# Redesigning a minibinder against an ArpU family regulator

The starting design was a 65-residue minibinder that laid two helices against an ArpU family transcriptional regulator from *Paenibacillus antarcticus*.

Target sequence: MGAMEQLELFPKATESDIELAIQFLIEYPEMMAALKAMDRIGELSPSQKLLYASYKDKVETINIAVSSIIDEEVKDIIQHRYFKVSRRKYTVMRFQGKMSESTIDRRIEKGLITITNTLKVAGII

Starting design: MTPEEKEKILDAALNAQKEAIKKAKSDEEKQKIRQAASAFAEIAYVSDGEPVIKAYEEFLKIIFS

Backbone model:
């Protein structure tokens, strides 16, 4: 890897970095549900407080990362793909006809790179 | 409904959407096909069995009407 990559305006995402970001996105709905459940309990055990803080930090950072996607269409596709459904086929059905399936794939990749770079800057990857 | 049966319905819906889009004469027709497919997908994502079959039948009615 060349030294040039570490001086880019945004950190360069490796394939393994993107895989970590995807795992965070897949887990995001479950983390949100857990936070809401713990809010209803009111008093948390010490271990629950640690988990709450960890989930809240991850969720807030993911929210920032998604909001950093400037292209509204890319953002829309990402939110659908990972937060509204859990399978690519459902997202293809949602967007096919406006753009080709290959364009959908490229826009997901673009959004993932943006999210990954933001998560790396925030230090949670 | 088995996961295999549901997967076959999903694949059939995707293929029907692709073919309908190819035949569409306007962006408005493509949008109607996309919206119909999206409505089917929303039901299929949260349901199994008869609701999925009914949603698939409604999807086909819209794209072949």
């Amino acid at each position: 890897m060349g030294a040039m990559e570490q001086l880019e305006l945004f950190p360069k995402a490796t394939e393994s970095d993107i895989e970590l970001a995807i795992q965070f996105l897949i887990e995001y709905p479950e983390m949100m549900a857990a936070l809401k459940a713990m809010d209803r309990i009111g008093e948390l055990s010490p271990s629950q407080k640690l988990l709450y803080a960890s989930y809240k930090d991850k969720v807030e950072t993911i929210n920032i990362a998604v909001s950093s996607i400037i292209d509204e269409e890319v953002k829309d596709i990402i939110q659908h793909r990972y937060f509204k459904v859990s399978r690519r086929k459902y997202t293809v059905m949602r967007f096919q006809g406006k753009m080709s399936e290959s364009t959908i794939d490229r826009r997901i990749e673009k959004g993932l790179i943006t999210i990954t770079n933001t998560l790396k800057v925030a230090g949670i990857i | 409904m088995t996961p295999e049966e549901k997967e076959k319905i999903l694949d059939a819906a995707l293929n029907a959407q692709k073919e309908a889009i190819k035949k569409a004469k306007s962006d408005e027709e493509k949008q109607k096909i996309r919206q119909a497919a999206s409505a089917f997908a929303e039901i299929a994502y949260v349901s199994d069995g008869e609701p999925v079959i009914k949603a698939y039948e409604e999807f086909l009615k819209i794209i072949f009407s």

From the binder's first helix, Leu10 and Leu14 rested on the target's Met93 and its neighbors, while Gln17 hydrogen-bonded to the target's Gln96. Binder residues Glu7, Asp11 and Lys18 formed salt bridges. From the second helix, Phe40 and Ala41 also met Met93, and Tyr45 lay against the target's Val85 and Tyr90.

All structures and binding effects here were computed and would need confirming by experiment. Each mutant was made from, and compared with, the best design so far, called the working design.

## 1. E7G

When introduced into this binder, E7G had no appreciable effect on predicted binding. Glycine gave up the salt bridges to the target's Arg87 and Lys89, but the binder shifted and its Asp11 and Leu14 engaged the target's Tyr90, perhaps in compensation. The starting design was retained.

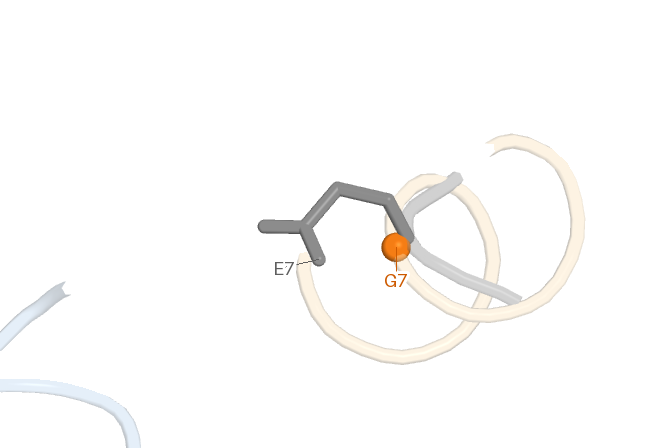
E7G with the old binder laid onto the new pose, old side chain gray and new orange; target residues, blue in close-ups, are too distant to appear. Each close-up shows one of several predicted models, with close polar atoms joined by dashes; the text counts only contacts that most of the models share.

## 2. A37M

Predicted binding under A37M was preserved. Alanine had only grazed the target's Met93, whereas flexible methionine lay against both Met93 and Gln96. The binder also shifted and lost its Glu7 salt bridges, so the added contact may have been offset. The change was not kept.

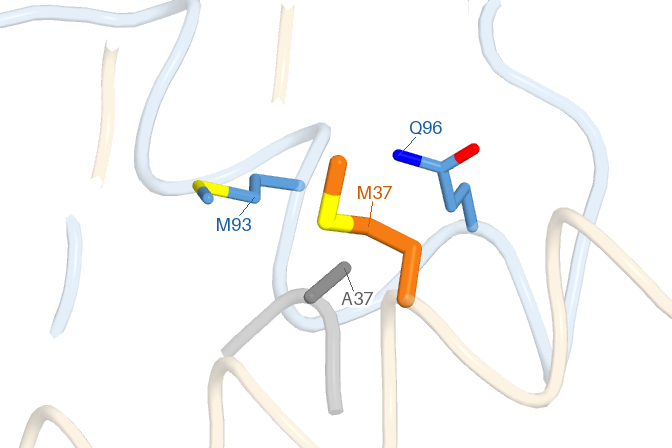
A37M beside the target's Met93 and Gln96.

## 3. F40R

According to the prediction, F40R made the binder worse at holding the target. Phenylalanine had covered the target's Met93, and the mutant could not be placed reliably. A charged group was probably a poor substitute for a ring against this nonpolar side chain.

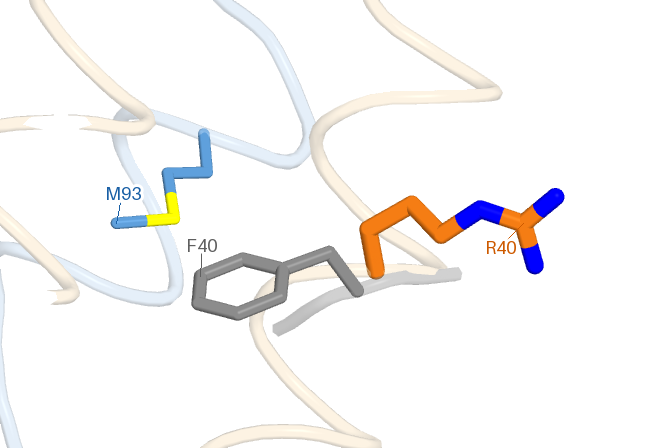
F40R laid onto the earlier pose, with the target's Met93.

## 4. L14H, Q17H and K18E

With L14H, Q17H and K18E together, predicted binding deteriorated. No dependable pose emerged. The changes replaced a leucine that touched the target's Lys89, Val92 and Met93, altered a hydrogen-bonding partner of its Gln96, and put an acid where lysine had paired with its Glu101. Any of these could have contributed.

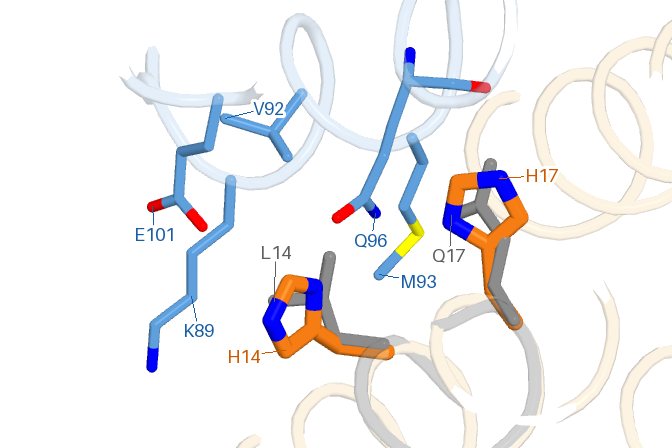
L14H and Q17H laid onto the earlier pose, with the target's Lys89, Val92, Met93, Gln96 and Glu101.

## 5. E7D, K30D and R34P

The combination of E7D, K30D and R34P was evaluated, and the computed effect was neutral. The shorter Asp7 still paired with the target's Arg87 and Lys89. Asp30 lost a faint contact with the target's Gly97, and Pro34 gave up arginine's contacts from Arg94 to Lys98, suggesting that these were dispensable. None of the changes was kept.

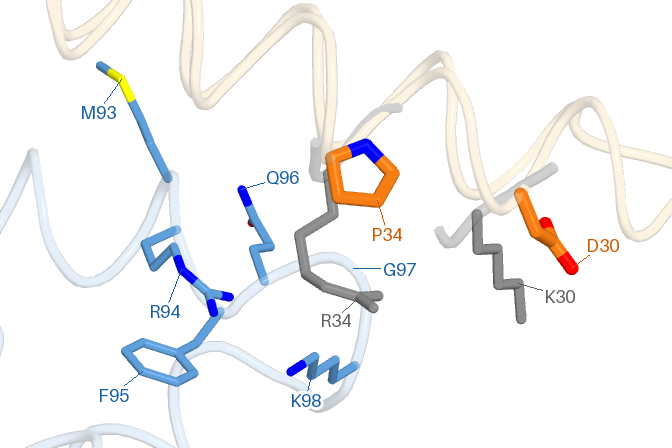
R34P and K30D near the target's Met93 through Lys98.

## 6. A41G

Introducing A41G left predicted binding essentially unchanged. Without its methyl group, the residue lost the target's Met93 and only brushed Arg94. The binder shifted, and its Asp11 gained a hydrogen bond to the target's Tyr90, possibly making up the loss. Alanine stayed.

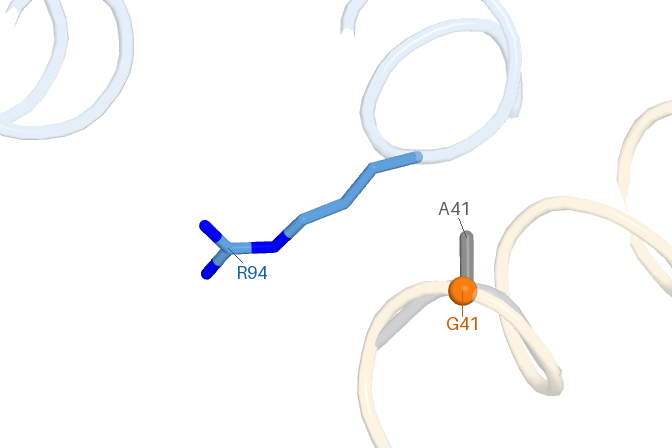
A41G near the target's Arg94, with the old binder laid onto the new pose.

## 7. A13L, A37W and A44I

Binding under A13L, A37W and A44I was predicted to be impaired. The alanines had been in light contact with the target, Ala13 and Ala37 at Met93 and Ala44 at Tyr90. With all three enlarged, the pose became uncertain. Crowding was a plausible cause, though no single change could be blamed.

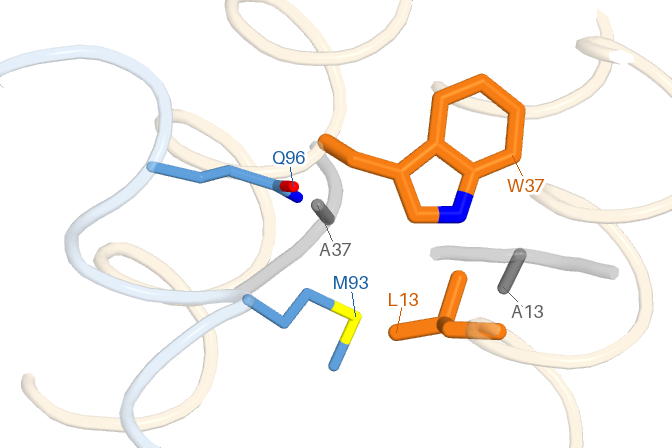
A37W and A13L with the target's Met93 and Gln96.

## 8. R34D

According to the prediction, R34D made the binder no better or worse at holding the target. Aspartate abandoned arginine's broad contact and merely skimmed the target's Gly97. Like the earlier proline, it suggested that this position needed neither length nor positive charge. The starting design remained the working design.

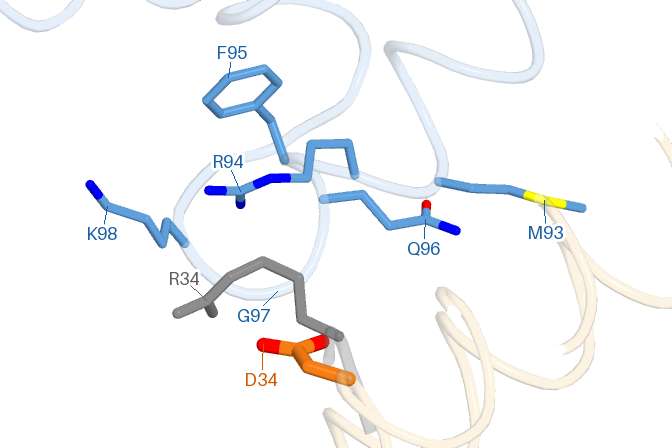
R34D near the target's Met93 through Lys98.

## 9. L14K

For L14K, the modelled result was weaker binding. Leucine had nestled among the target's Lys89, Val92 and Met93, and with lysine there was no convincing pose. Its charge probably suited neither the nonpolar patch nor the nearby Lys89. A need for a nonpolar residue would also fit the earlier mutant containing His14.

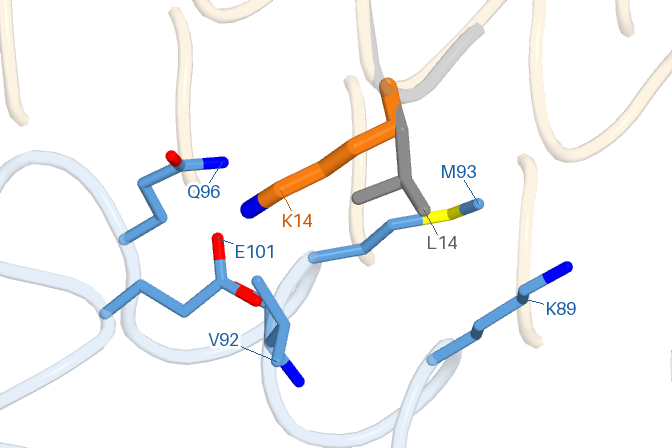
L14K laid onto the earlier pose, with the target's Lys89, Val92, Met93, Gln96 and Glu101.

## 10. L10M

L10M was evaluated, and the predicted effect was favorable. Methionine touched the target's Tyr90 and Met93, as leucine had, but the binder shifted. Its Glu7 traded salt bridges for contacts with the target's Ser86 and Tyr90, and its Asp11 hydrogen-bonded to Tyr90. Similar shifts had accompanied neutral changes, so the gain may have come from a better fit of the unbranched side chain. This mutant became the working design.

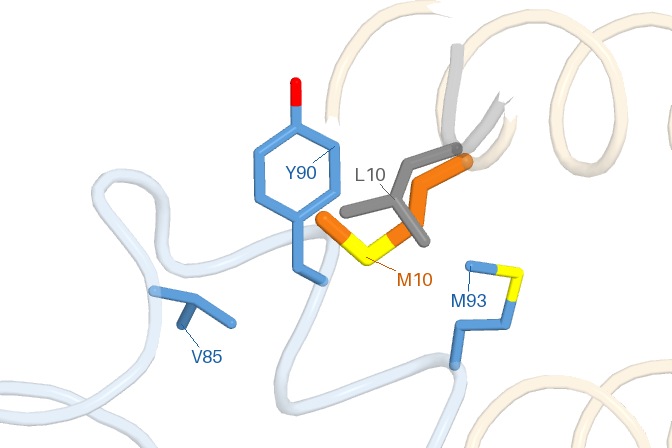
L10M with the target's Val85, Tyr90 and Met93, the old binder laid onto the new pose.

## 11. Y45D

When introduced into the working design, Y45D improved predicted binding. In the shifted pose, tyrosine had lain against the target's His80, Lys84 and Arg94. Aspartate instead hydrogen-bonded to His80 and formed a salt bridge with Arg94. This basic pocket apparently suited a small acid better than an aromatic ring, and Asp45 was carried forward alongside Met10.

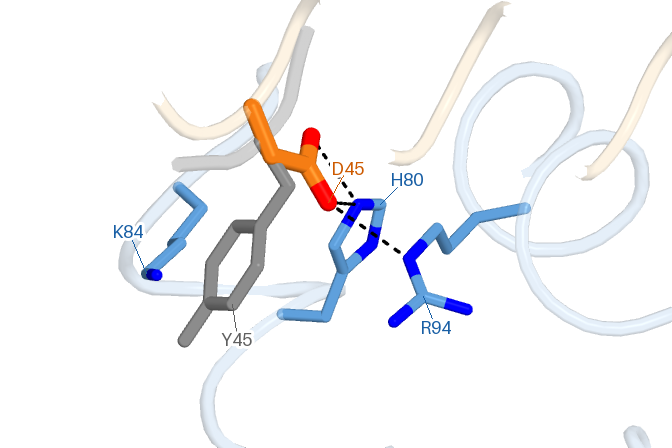
Y45D among the target's His80, Lys84 and Arg94.

## 12. D11E, E42Q and D45Y

Predicted binding under D11E, E42Q and D45Y was severely impaired. Glu11 kept the bonds to the target's Lys89 and Tyr90 but no longer lay snugly against the ring, and Gln42 drew away from Arg94. Tyr45 forfeited the hydrogen bond to His80 and the salt bridge to Arg94. Given the previous mutant, that reversal probably explained part of the loss.

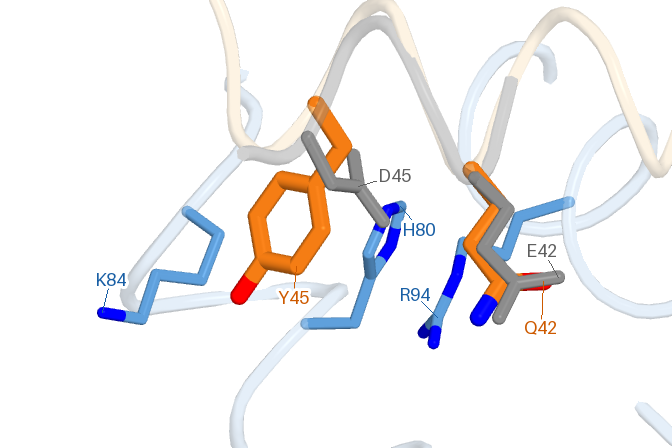
D45Y and E42Q with the target's His80, Lys84 and Arg94.

## 13. E42D

According to the prediction, E42D made the binder worse at holding the target. Aspartate stayed against the target's Arg94, as glutamate had, and even added a salt bridge to it. The contacts did not explain the decline, a reminder that an extra ion pair need not help.

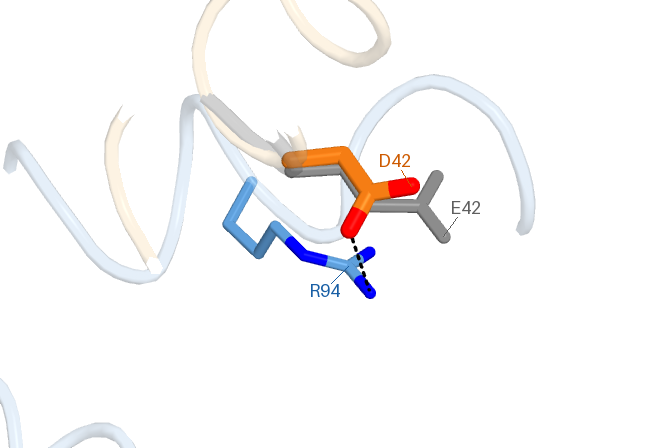
E42D beside the target's Arg94.

## 14. Q17L, Q35D and I43K

With Q17L, Q35D and I43K, predicted binding deteriorated sharply. Leu17 could not make glutamine's hydrogen bond to the target's Gln96, and Asp35 loosened the contact with its Gly97. Position 43 had no lasting target contact before or after. The binder's Ala37 also slipped off the target's Met93, but the separate contributions could not be resolved.

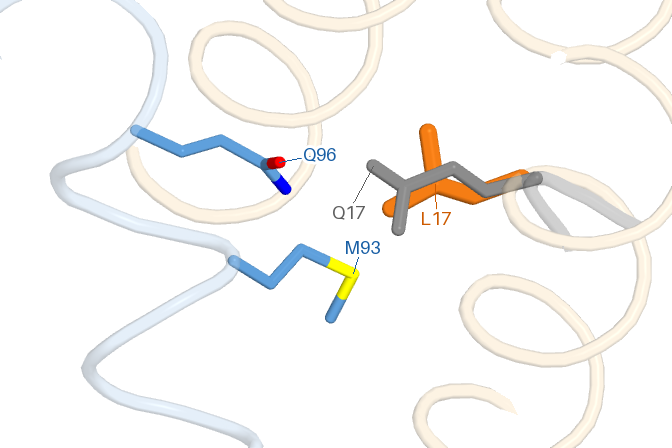
Q17L near the target's Met93 and Gln96.

## 15. E7L, R34Y and E42K

E7L, R34Y and E42K were evaluated together, and the prediction was favorable. Leu7 lost the hydrogen bond to the target's Ser86 but offered Tyr90 a nonpolar partner. Tyr34 rested on the target's Gln96, as arginine had. Lys42 lay along the target's Arg94 despite their like charges, and the binder's Gln17 lost its hydrogen bond to Gln96. The contacts did not reveal which change helped, and all three entered the working design.

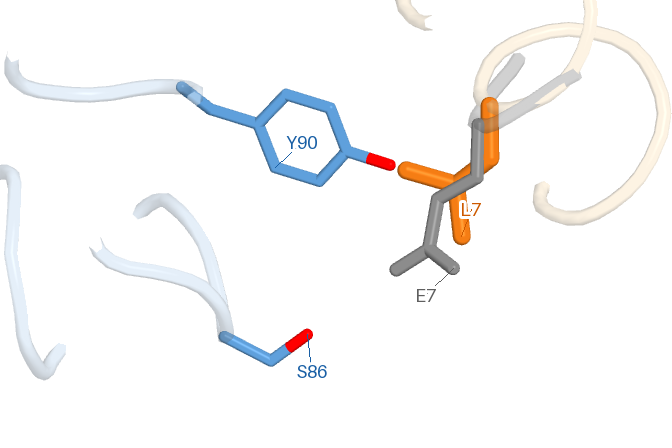
E7L with the target's Ser86 and Tyr90.

## 16. Q17M

Introducing Q17M had little effect on predicted binding. Glutamine by now only brushed the target's Met93 and Gln96, and the similarly sized methionine did likewise. Some contacts elsewhere lapsed, but the amide itself appeared unnecessary in this design. Gln17 was retained.

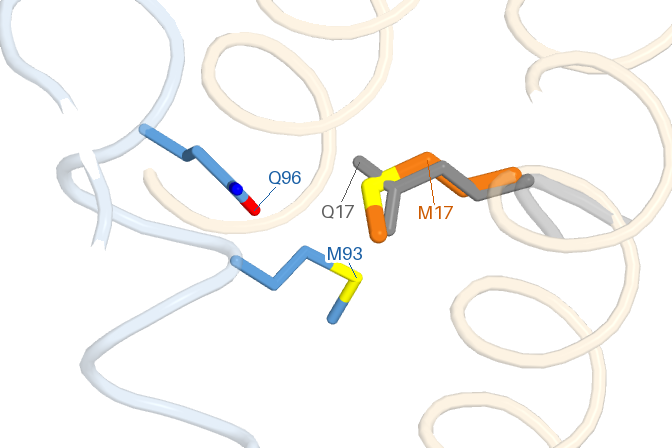
Q17M near the target's Met93 and Gln96.

## 17. Q17A

Binding under Q17A was predicted to be greatly impaired. Alanine no longer reached the target, and the binder's Asp45 lost a backbone hydrogen bond to the target's Lys84. The tolerated methionine mutant had lost that bond too, so the contacts hardly explained so large a drop. Position 17 may need a long, flexible side chain to fill space, consistent with the earlier mutants containing histidine or leucine.

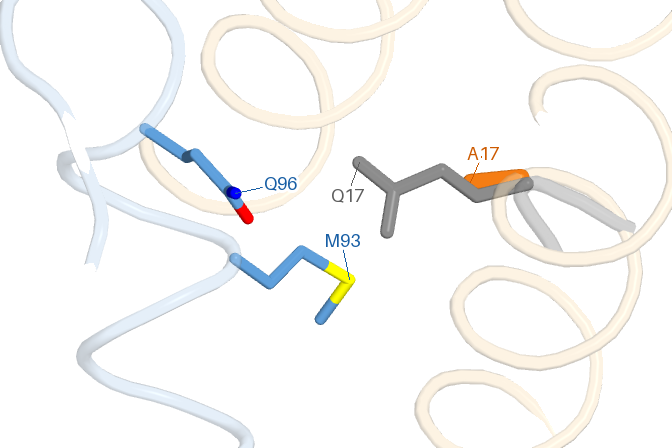
Q17A near the target's Met93 and Gln96.

## 18. A37F

According to the prediction, A37F weakened the binder's hold on the target. Alanine had sat against the target's Met93, whereas phenylalanine found no stable contact and the binder adopted a different pose. Since methionine had been tolerated and the tryptophan-containing mutant had fared worse, this spot probably lacked room for a rigid ring.

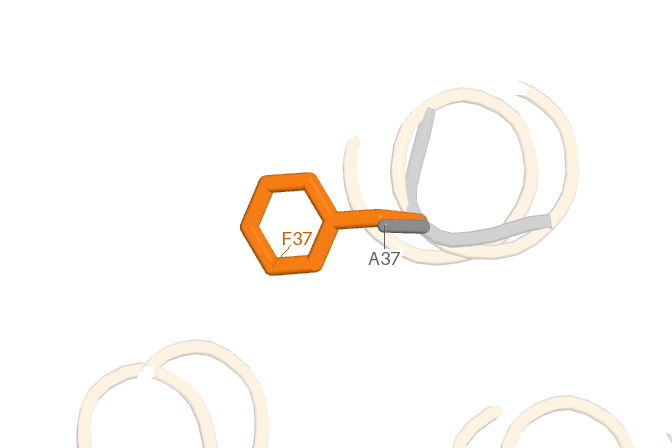
A37F with the old binder laid onto the new pose, and no target residue near enough to draw.

## The final design and what the target wants

The best design was mutant 15, carrying E7L, L10M, R34Y, E42K and Y45D. It was predicted to bind far better than the start, with a confidently modelled interface.

Final design: MTPEEKLKIMDAALNAQKEAIKKAKSDEEKQKIYQAASAFAKIADVSDGEPVIKAYEEFLKIIFS

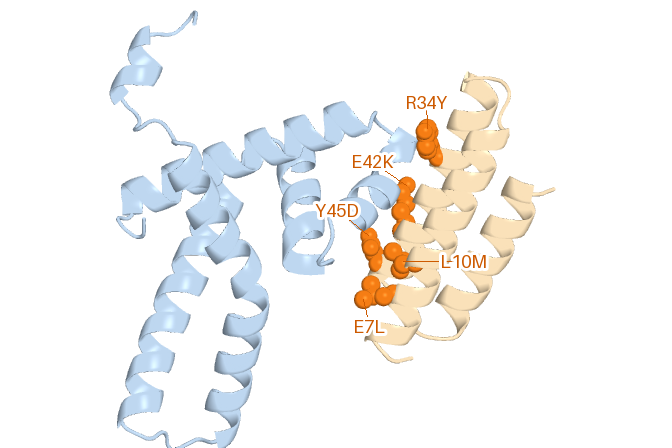
The final complex, with the target pale blue, the binder pale orange and the changed side chains as orange spheres.

The predictions favored a nonpolar cover over the target's Tyr90 and Met93, built around binder residues Met10, Leu14 and Phe40, with small alanines close in at 37 and 41. Polar contacts flanked it: the binder's Asp11 met the target's Lys89 and Tyr90, and its Asp45 met His80 and Arg94. Methionine at 10 and aspartate at 45 were the changes that helped on their own. Binder position 17 appeared to need a long side chain such as glutamine or methionine, while 7 and 34 accepted varied chemistry.

The predictions argued against positive charge at binder positions 14 and 40, aromatic rings at 37, alanine at 17, a return to tyrosine at 45, and aspartate at 42, even though it paired with the target's Arg94.